# A minibinder on the sheet of a SnoaL-like protein

Our starting design is an 86-residue minibinder that lays its strands across the β-sheet of its target, a SnoaL-like domain-containing protein from the Terrabacteria group.

Here is the target: MDQKEKIIEHYFQLSDIASKNDNALNQIINLFANNAIVKGANGIISNNHEAIVKFFKDFFKDNKELHHICHVFIKDNKYEAEWAVAGRKMSGKIFALHGFDIYKFNDQNKITFLQVKTAK

And here is the starting binder: MSVSIRDADGRPALTLAAERDDDGFYVITITLTGSEPVTEIQVGEDYTIAHEEDRPTPDRRTTTTEFRRPDGRTLRLTRSYPRRRR

Co-folded model of the target and the binder:
């Protein structure tokens, strides 16, 4: 497993604890380049550091408990992950999401692009 | 590999499991067994229903939906609820 694939697996591991651990949240943010672009599943684009920080803070503040499974792979020279998450909202409501991520990296192994895709 | 959200009684309400199939594809199974309503289930892009099975028992209704992509990947959704009699 190459270094970029390990970074993606680490991202999912951090995602399971970031709701309860500010250091994990900061580590997630530090995986991204300052000029990275994050396209969320709802079509919202976060295209600067401050927007990316807000995206992750907003996501984790509403979630009491998260458990991810993921499989990282390379397809057509792109880094991708198939994932699912089981979660409990702060309201107590239970949810499951399944989706795919597409990643790009710079030469310093920072994430420069993340696109999250789910279907309805 | 599996992970779960548990209800107040410690019983699994929602479980995610992953295995590789005989072709080496990663297969994720989402299993709903609790009495709590799940507010949202979203399936990834390009999946279509390939198979659906309903196996009621006297005590439970179990429905399994198999979704498949053109590239052969499979996602399974199993719903298992206490059975209501007509």
């Amino acid at each position: 497993m190459d270094q970029k694939e390990k970074i993606i697996e680490h991202y999912f591991q951090l995602s399971d604890i970031a709701s309860k651990n500010d250091n994990a949240l900061n580590q997630i943010i530090n995986l991204f380049a300052n000029n990275a672009i994050v396209k969320g599943a709802n079509g919202i684009i976060s295209n600067n550091h401050e927007a990316i920080v807000k995206f992750f803070k907003d996501f984790f503040k509403d979630n009491k408990e998260l458990h991810h499974i993921c499989h990282v792979f390379i397809k057509d020279n792109k880094y991708e992950a198939e994932w699912a998450v089981a979660g409990r909202k702060m309201s107590g409501k239970i949810f499951a999401l399944h989706g795919f991520d597409i990643y790009k990296f710079n030469d310093q192994n920072k994430i420069t692009f993340l696109q999250v895709k789910t279907a309805k | 590999m599996s992970v779960s959200i548990r209800d107040a009684d410690g019983r699994p309400a929602l479980t995610l499991a992953a295995e590789r199939d005989d072709d080496g594809f990663y297969v994720i199974t989402i299993t709903l067994t609790g009495s709590e309503p799940v507010t949202e289930i979203q399936v990834g892009e390009d999946y279509t229903i390939a198979h659906e099975e309903d196996r009621p028992t006297p005590d439970r209704r179990t429905t399994t939906t198999e979704f498949r992509r053109p590239d052969g990947r499979t996602l399974r959704l199993t719903r298992s609820y206490p059975r209501r009699r007509r």

The binder's V3, I5, L14, L16 and I28 cover a largely nonpolar patch that includes the target's I69, A84, A86, I94 and A96. Alongside, binder residues T39, E40 and Q42 pair backbone to backbone with the target strand running from I94 to H98. Salt bridges join binder E36 to target R88, and binder R73 to target E82.

Every structure and every effect on binding that I describe is computed, with none measured in a laboratory. We compare each candidate with its parent, the best design up to that point.

## The first strand

We begin with I5V, and predicted engagement of the target stays about the same. The parent's isoleucine reaches target E65, H67, A86, G87 and I94. Valine, a carbon shorter, keeps A86 and G87, lets the others go and picks up R88. A smaller branched, nonpolar side chain seems adequate here, but with no advantage to it, we keep isoleucine.

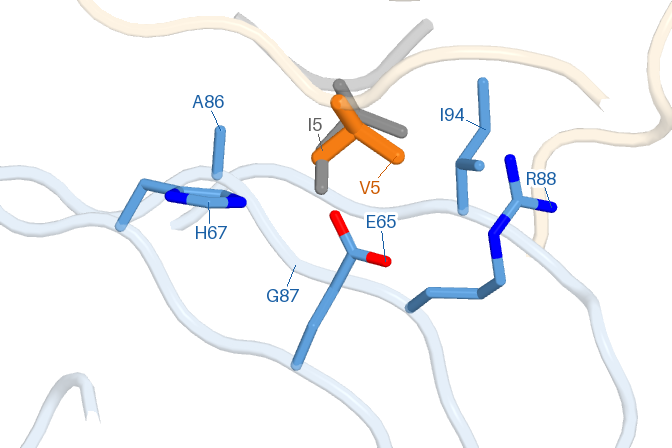
I5V beside target E65, H67, A86, G87, R88 and I94, with the old side chain gray, the new one orange and target residues blue. Only one of the repeated predictions is pictured each time, with dashes for its possible hydrogen bonds; the description keeps to bonds found in a majority of the models.

Computationally, the candidate carrying I5D binds less well than the parent. Aspartate finds no lasting partner, the binder shifts, and its M1 and V3 come away from target I69. The likely trouble is that burying a carboxylate means stripping off its water, a cost that isoleucine does not have to pay.

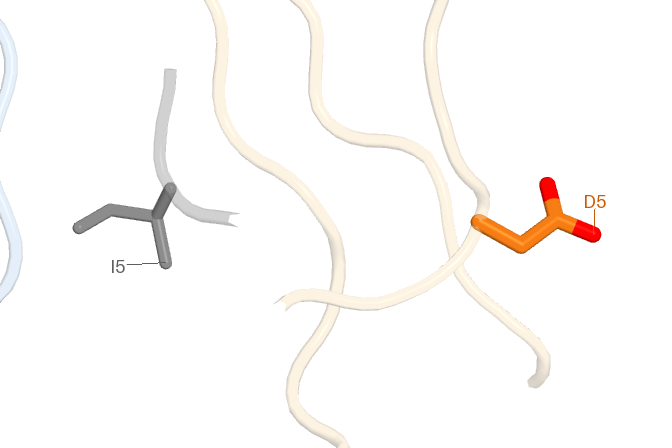
I5D, with the old binder laid onto the new pose and no target residue near enough to draw.

Here's my read on I5R: a large predicted loss in affinity. This candidate cannot be placed on the target with any confidence, so we have no new contacts to interpret. Taken with the valine and aspartate results, it suggests that the site suits a compact nonpolar group and takes poorly to either charge.

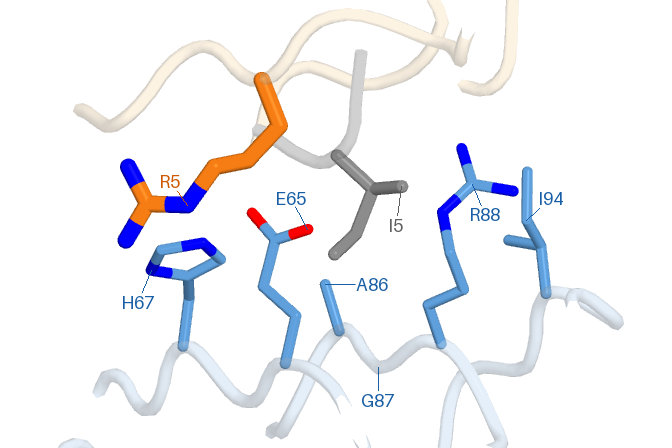
The I5R variant laid onto the parent's pose, with target E65, H67, A86, G87, R88 and I94.

## The middle of the sheet

With L16F, on the binder's second strand, modelled engagement wanes. Leucine lies against target I69, A84, V85 and A86. Phenylalanine keeps those neighbors and adds A96, while binder Q42 loses its hydrogen bond to target T118. Perhaps the rigid ring fits awkwardly between the sheets, even though it touches more of the target.

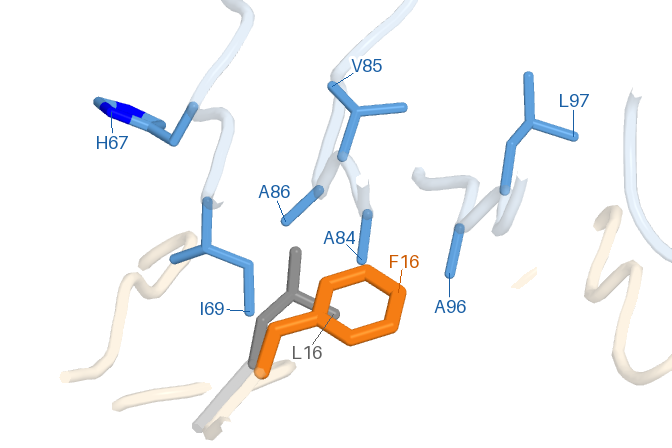
L16F among target residues including I69, A84, V85, A86 and A96.

The L16A candidate also compares unfavorably with the parent in computed binding. Alanine only grazes target I69 and A84, and the backbone bond from binder Q42 to target H98 disappears. A methyl group probably leaves this space underfilled, so leucine stays.

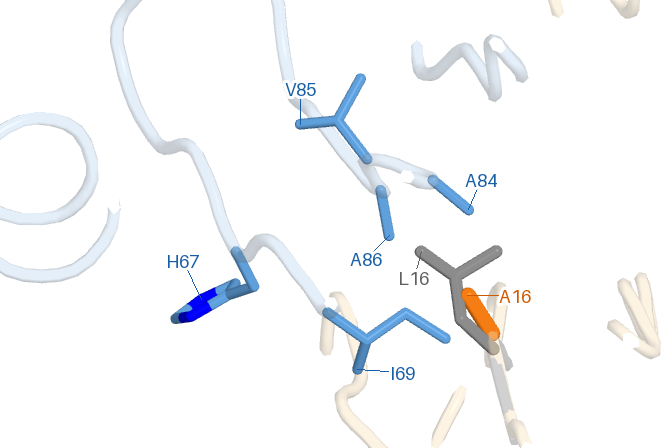
L16A with target H67, I69, A84, V85 and A86.

## The loops and the third strand

My read on E36D is probably no real difference in predicted affinity. Glutamate, in a binder loop, forms the salt bridge to target R88 and leans on I94; the shorter aspartate holds neither. That bridge may be worth little, as is common where water competes for the charges, although contacts also rearrange elsewhere. We keep the parent.

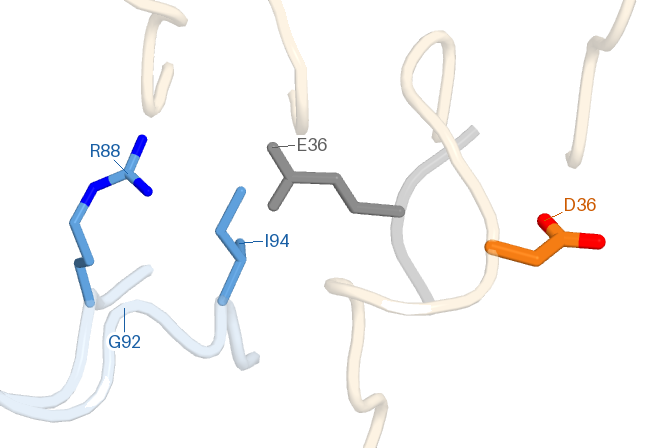
E36D with target R88, G92 and I94.

For V43F, in another loop, predicted engagement persists essentially unchanged. The valine's backbone hydrogen-bonds to that of target A119, whereas phenylalanine merely brushes this residue. The ring apparently finds no pocket to fill, and we do not carry it forward.

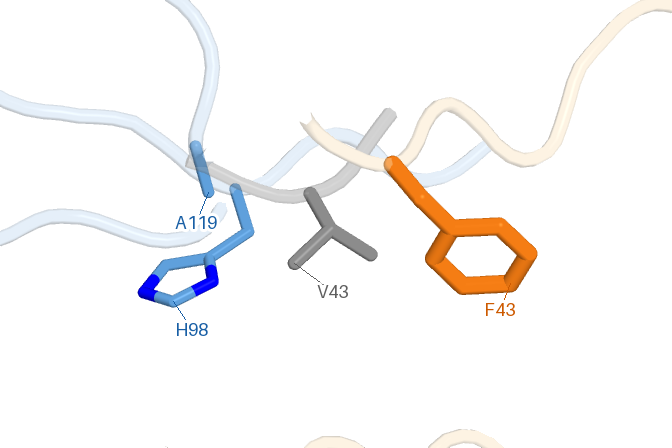
V43F with target H98 and A119.

Computationally, Y26F on the third strand binds comparably to the parent. Both rings rest against target H71, and phenylalanine also touches E82. In this parent, then, the hydroxyl looks dispensable, but removing it brings no clear benefit and tyrosine remains.

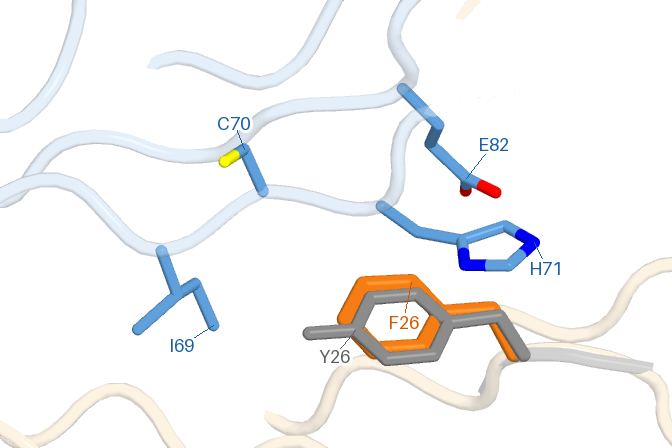
Y26F with target I69, C70, H71 and E82.

What do I make of V43I? The prediction is a large gain in affinity, and this candidate becomes the parent. Isoleucine makes the same backbone bond to target A119 that valine did. Elsewhere, binder E40 parts from target L97, and binder Q42 loses its hydrogen bond to target T118. These contacts don't explain the gain. Isoleucine keeps valine's branching near the backbone and adds a little bulk, which might settle the loop, but that is conjecture.

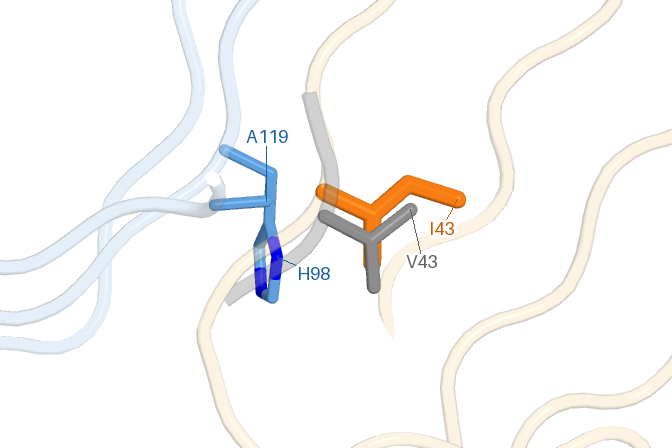
V43I with target H98 and A119.

When we add F25I to this new parent, modelled engagement holds about level. Neither side chain at this third-strand position has a persistent contact with the target, which fits the neutral result. Phenylalanine stays.

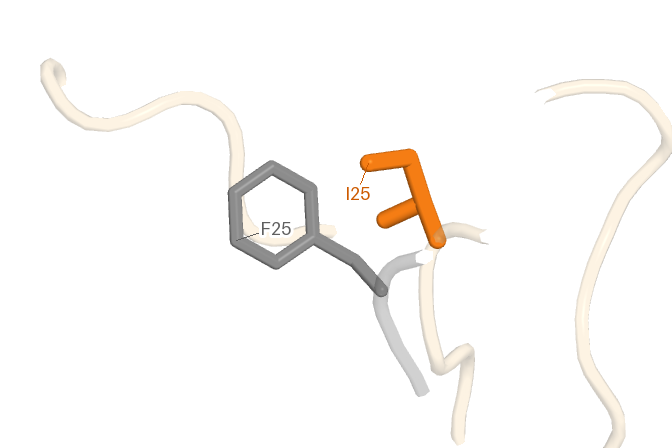
F25I, with no target residue close enough to be drawn.

## The flank around target H71 and F100

The candidate carrying R73E is computed to bind far less well than the parent. In the parent, this seventh-strand arginine lies against target F73 and F100, though close to the like charge of target K75. You might expect glutamate to turn that repulsion into attraction, yet it makes no stable contact at all. Binder G44 also loses its backbone pairing with target H98. I suspect that arginine's long, flat-ended side chain suits the aromatic rings, and that the nearby target E82 disfavors another acid.

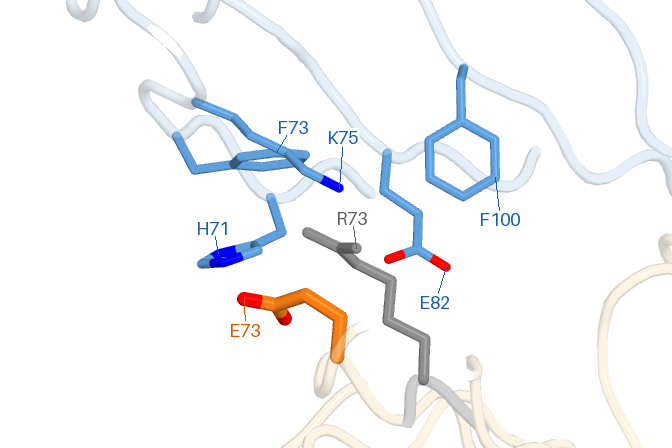
Binder mutation R73E with target H71, F73, K75, E82 and F100.

Here's my read on R20F: a predicted gain in affinity. Arginine, on the second strand, hydrogen-bonds to target H71, and phenylalanine replaces that bond by nestling against the same histidine. A ring plausibly covers the imidazole at less cost in lost water and flexibility than a long charged chain. We keep it, so the parent now carries R20F+V43I.

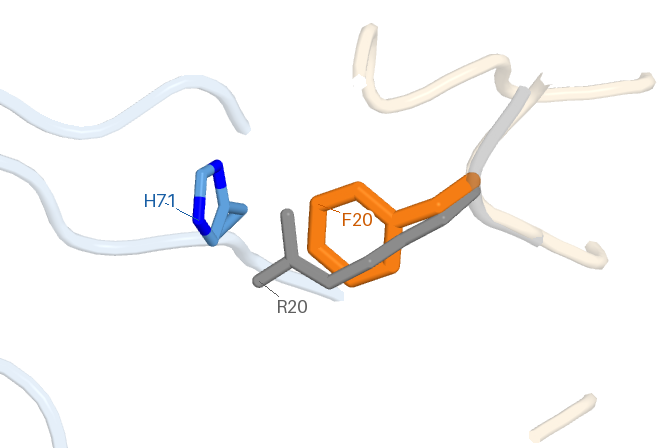
R20F next to target H71.

## Back at the middle of the sheet

With L16Y, predicted engagement of the target weakens. Tyrosine retains leucine's contacts with target A84, V85 and A86, gives up I69, and extends to A96 and L97, hydrogen-bonding to the L97 backbone. Meanwhile, binder Y26 loses its hold on target C70, and binder I5 leaves target H67. The new bond apparently cannot repay the disruption from a larger ring. Leucine has now outperformed alanine, phenylalanine and tyrosine, which points to a preference for its size and shape.

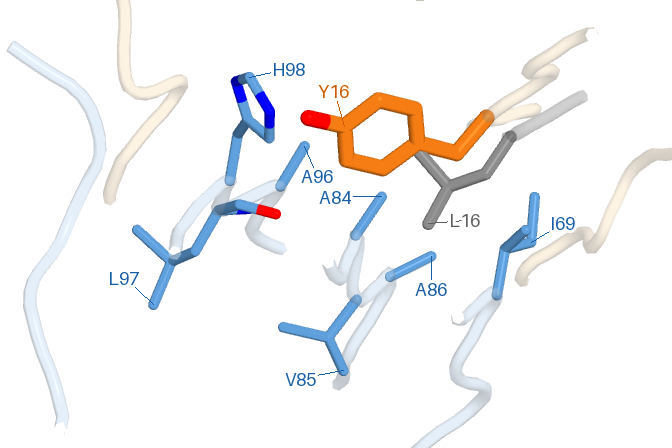
L16Y among target residues including I69, A84, A86, A96 and L97.

## Around binder positions 43 and 25

Computationally, the reversion I43V binds far less favorably than the parent. Valine still bonds to the backbone of target A119 and even adds K120, but binder G44 loses its backbone pairing with target H98. That may reflect a less suitable loop shape, though the earlier forward mutation showed no matching gain at G44. Whatever the mechanism, the preference for isoleucine holds with either arginine or phenylalanine at binder position 20.

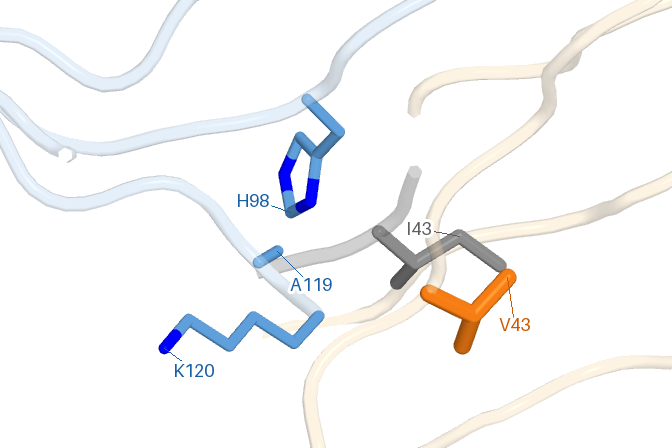
I43V with target H98, A119 and K120.

Now F25I comes up again, on the R20F+V43I parent, and I read the prediction as a loss in affinity. Position 25 still has no steady partner on the target, before or after. Its neighbor, binder Y26, trades packing against target C70 for E82, so the effect may be indirect. Notice that a mutation that is neutral in one parent can carry a cost in another.

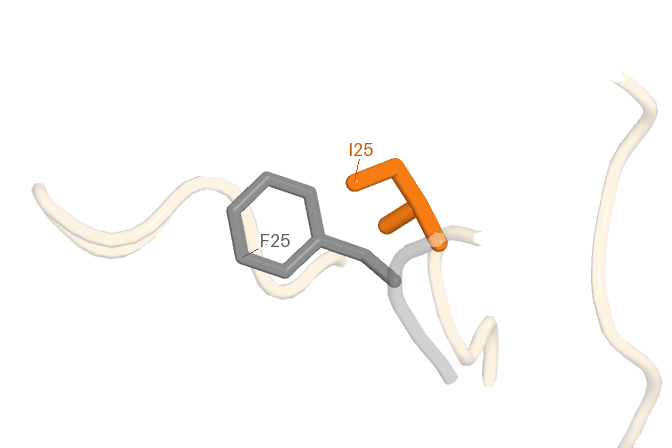
F25I in the R20F+V43I parent, with no target residue within drawing range.

For D46E, modelled engagement falls sharply. Neither acid makes lasting contact with the target, but the nearby binder I43 loses its backbone bond to target A119. The charge is unchanged, so I would look to geometry: aspartate often stabilizes turns, and an extra methylene may change how this loop presents its backbone. We keep aspartate.

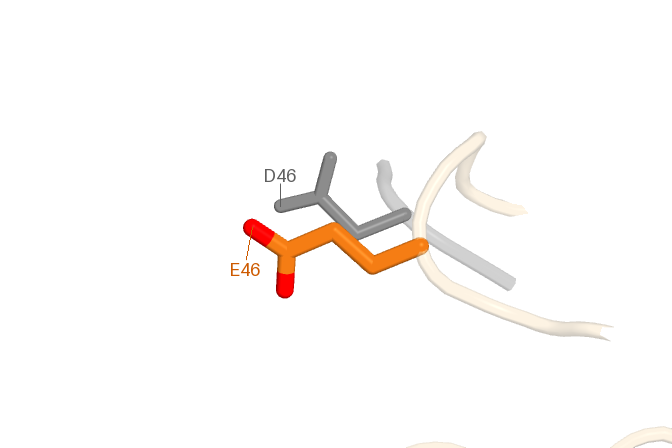
D46E, with no target residue near enough to show.

The candidate carrying Y26L is computed to bind much more weakly than the parent. Here tyrosine lies against target C70 and H71 and hydrogen-bonds to the C70 backbone. Leucine touches only target E82, and the pairing of binder G44 with target H98 goes too. Since phenylalanine was tolerated, the missing ring is a likely cause. That comparison used an earlier parent without the C70 bond, however, so the hydroxyl may now matter as well.

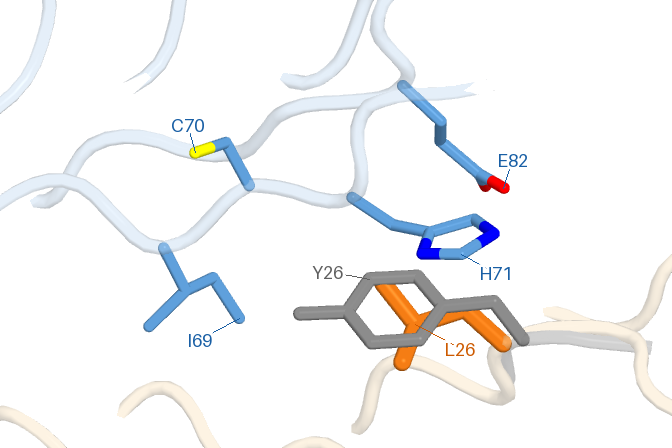
Y26L with target I69, C70, H71 and E82.

## The interface as a whole

The best design overall is R20F+V43I. It is predicted to bind far better than the starting design, and its interface is modelled with confidence.

Its sequence is: MSVSIRDADGRPALTLAAEFDDDGFYVITITLTGSEPVTEIQIGEDYTIAHEEDRPTPDRRTTTTEFRRPDGRTLRLTRSYPRRRR

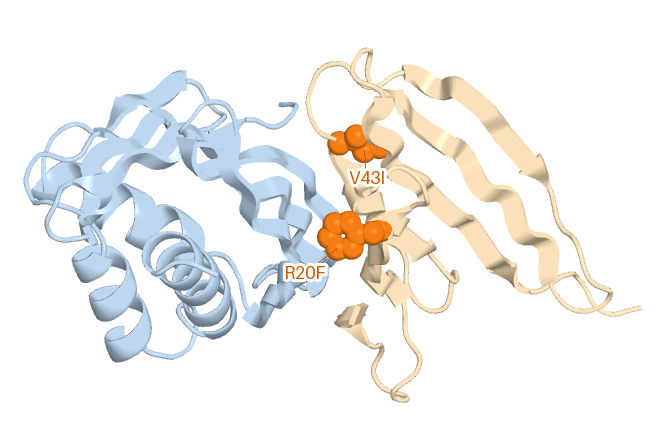
The final complex, with the target pale blue, the binder pale orange and the side chains changed by R20F+V43I as orange spheres.

So what does this target want from a binder? Over its patch around I69, A84, A86 and I94, the predictions favor medium-sized aliphatic side chains: isoleucine or valine at binder position 5, and leucine at 16. Around target H71 they favor aromatic rings, with phenylalanine at binder position 20 and tyrosine at 26. Beside target F100 and E82, they favor keeping the binder's R73, whereas the salt bridge from binder E36 appears dispensable.

They also favor preserving the backbone bonds from binder residues 39 to 44 to target I94, A96, H98 and A119. Isoleucine at binder position 43 and aspartate at 46 are the preferred choices in that region, possibly because they shape the loop.

In the binder, the predictions argue against a charge at 5, a tiny or aromatic residue at 16, leucine at 26 and an acid at 73. They also counsel care with F25 and D46, where a mutation can lower expected affinity even though the side chain has no steady contact with the target.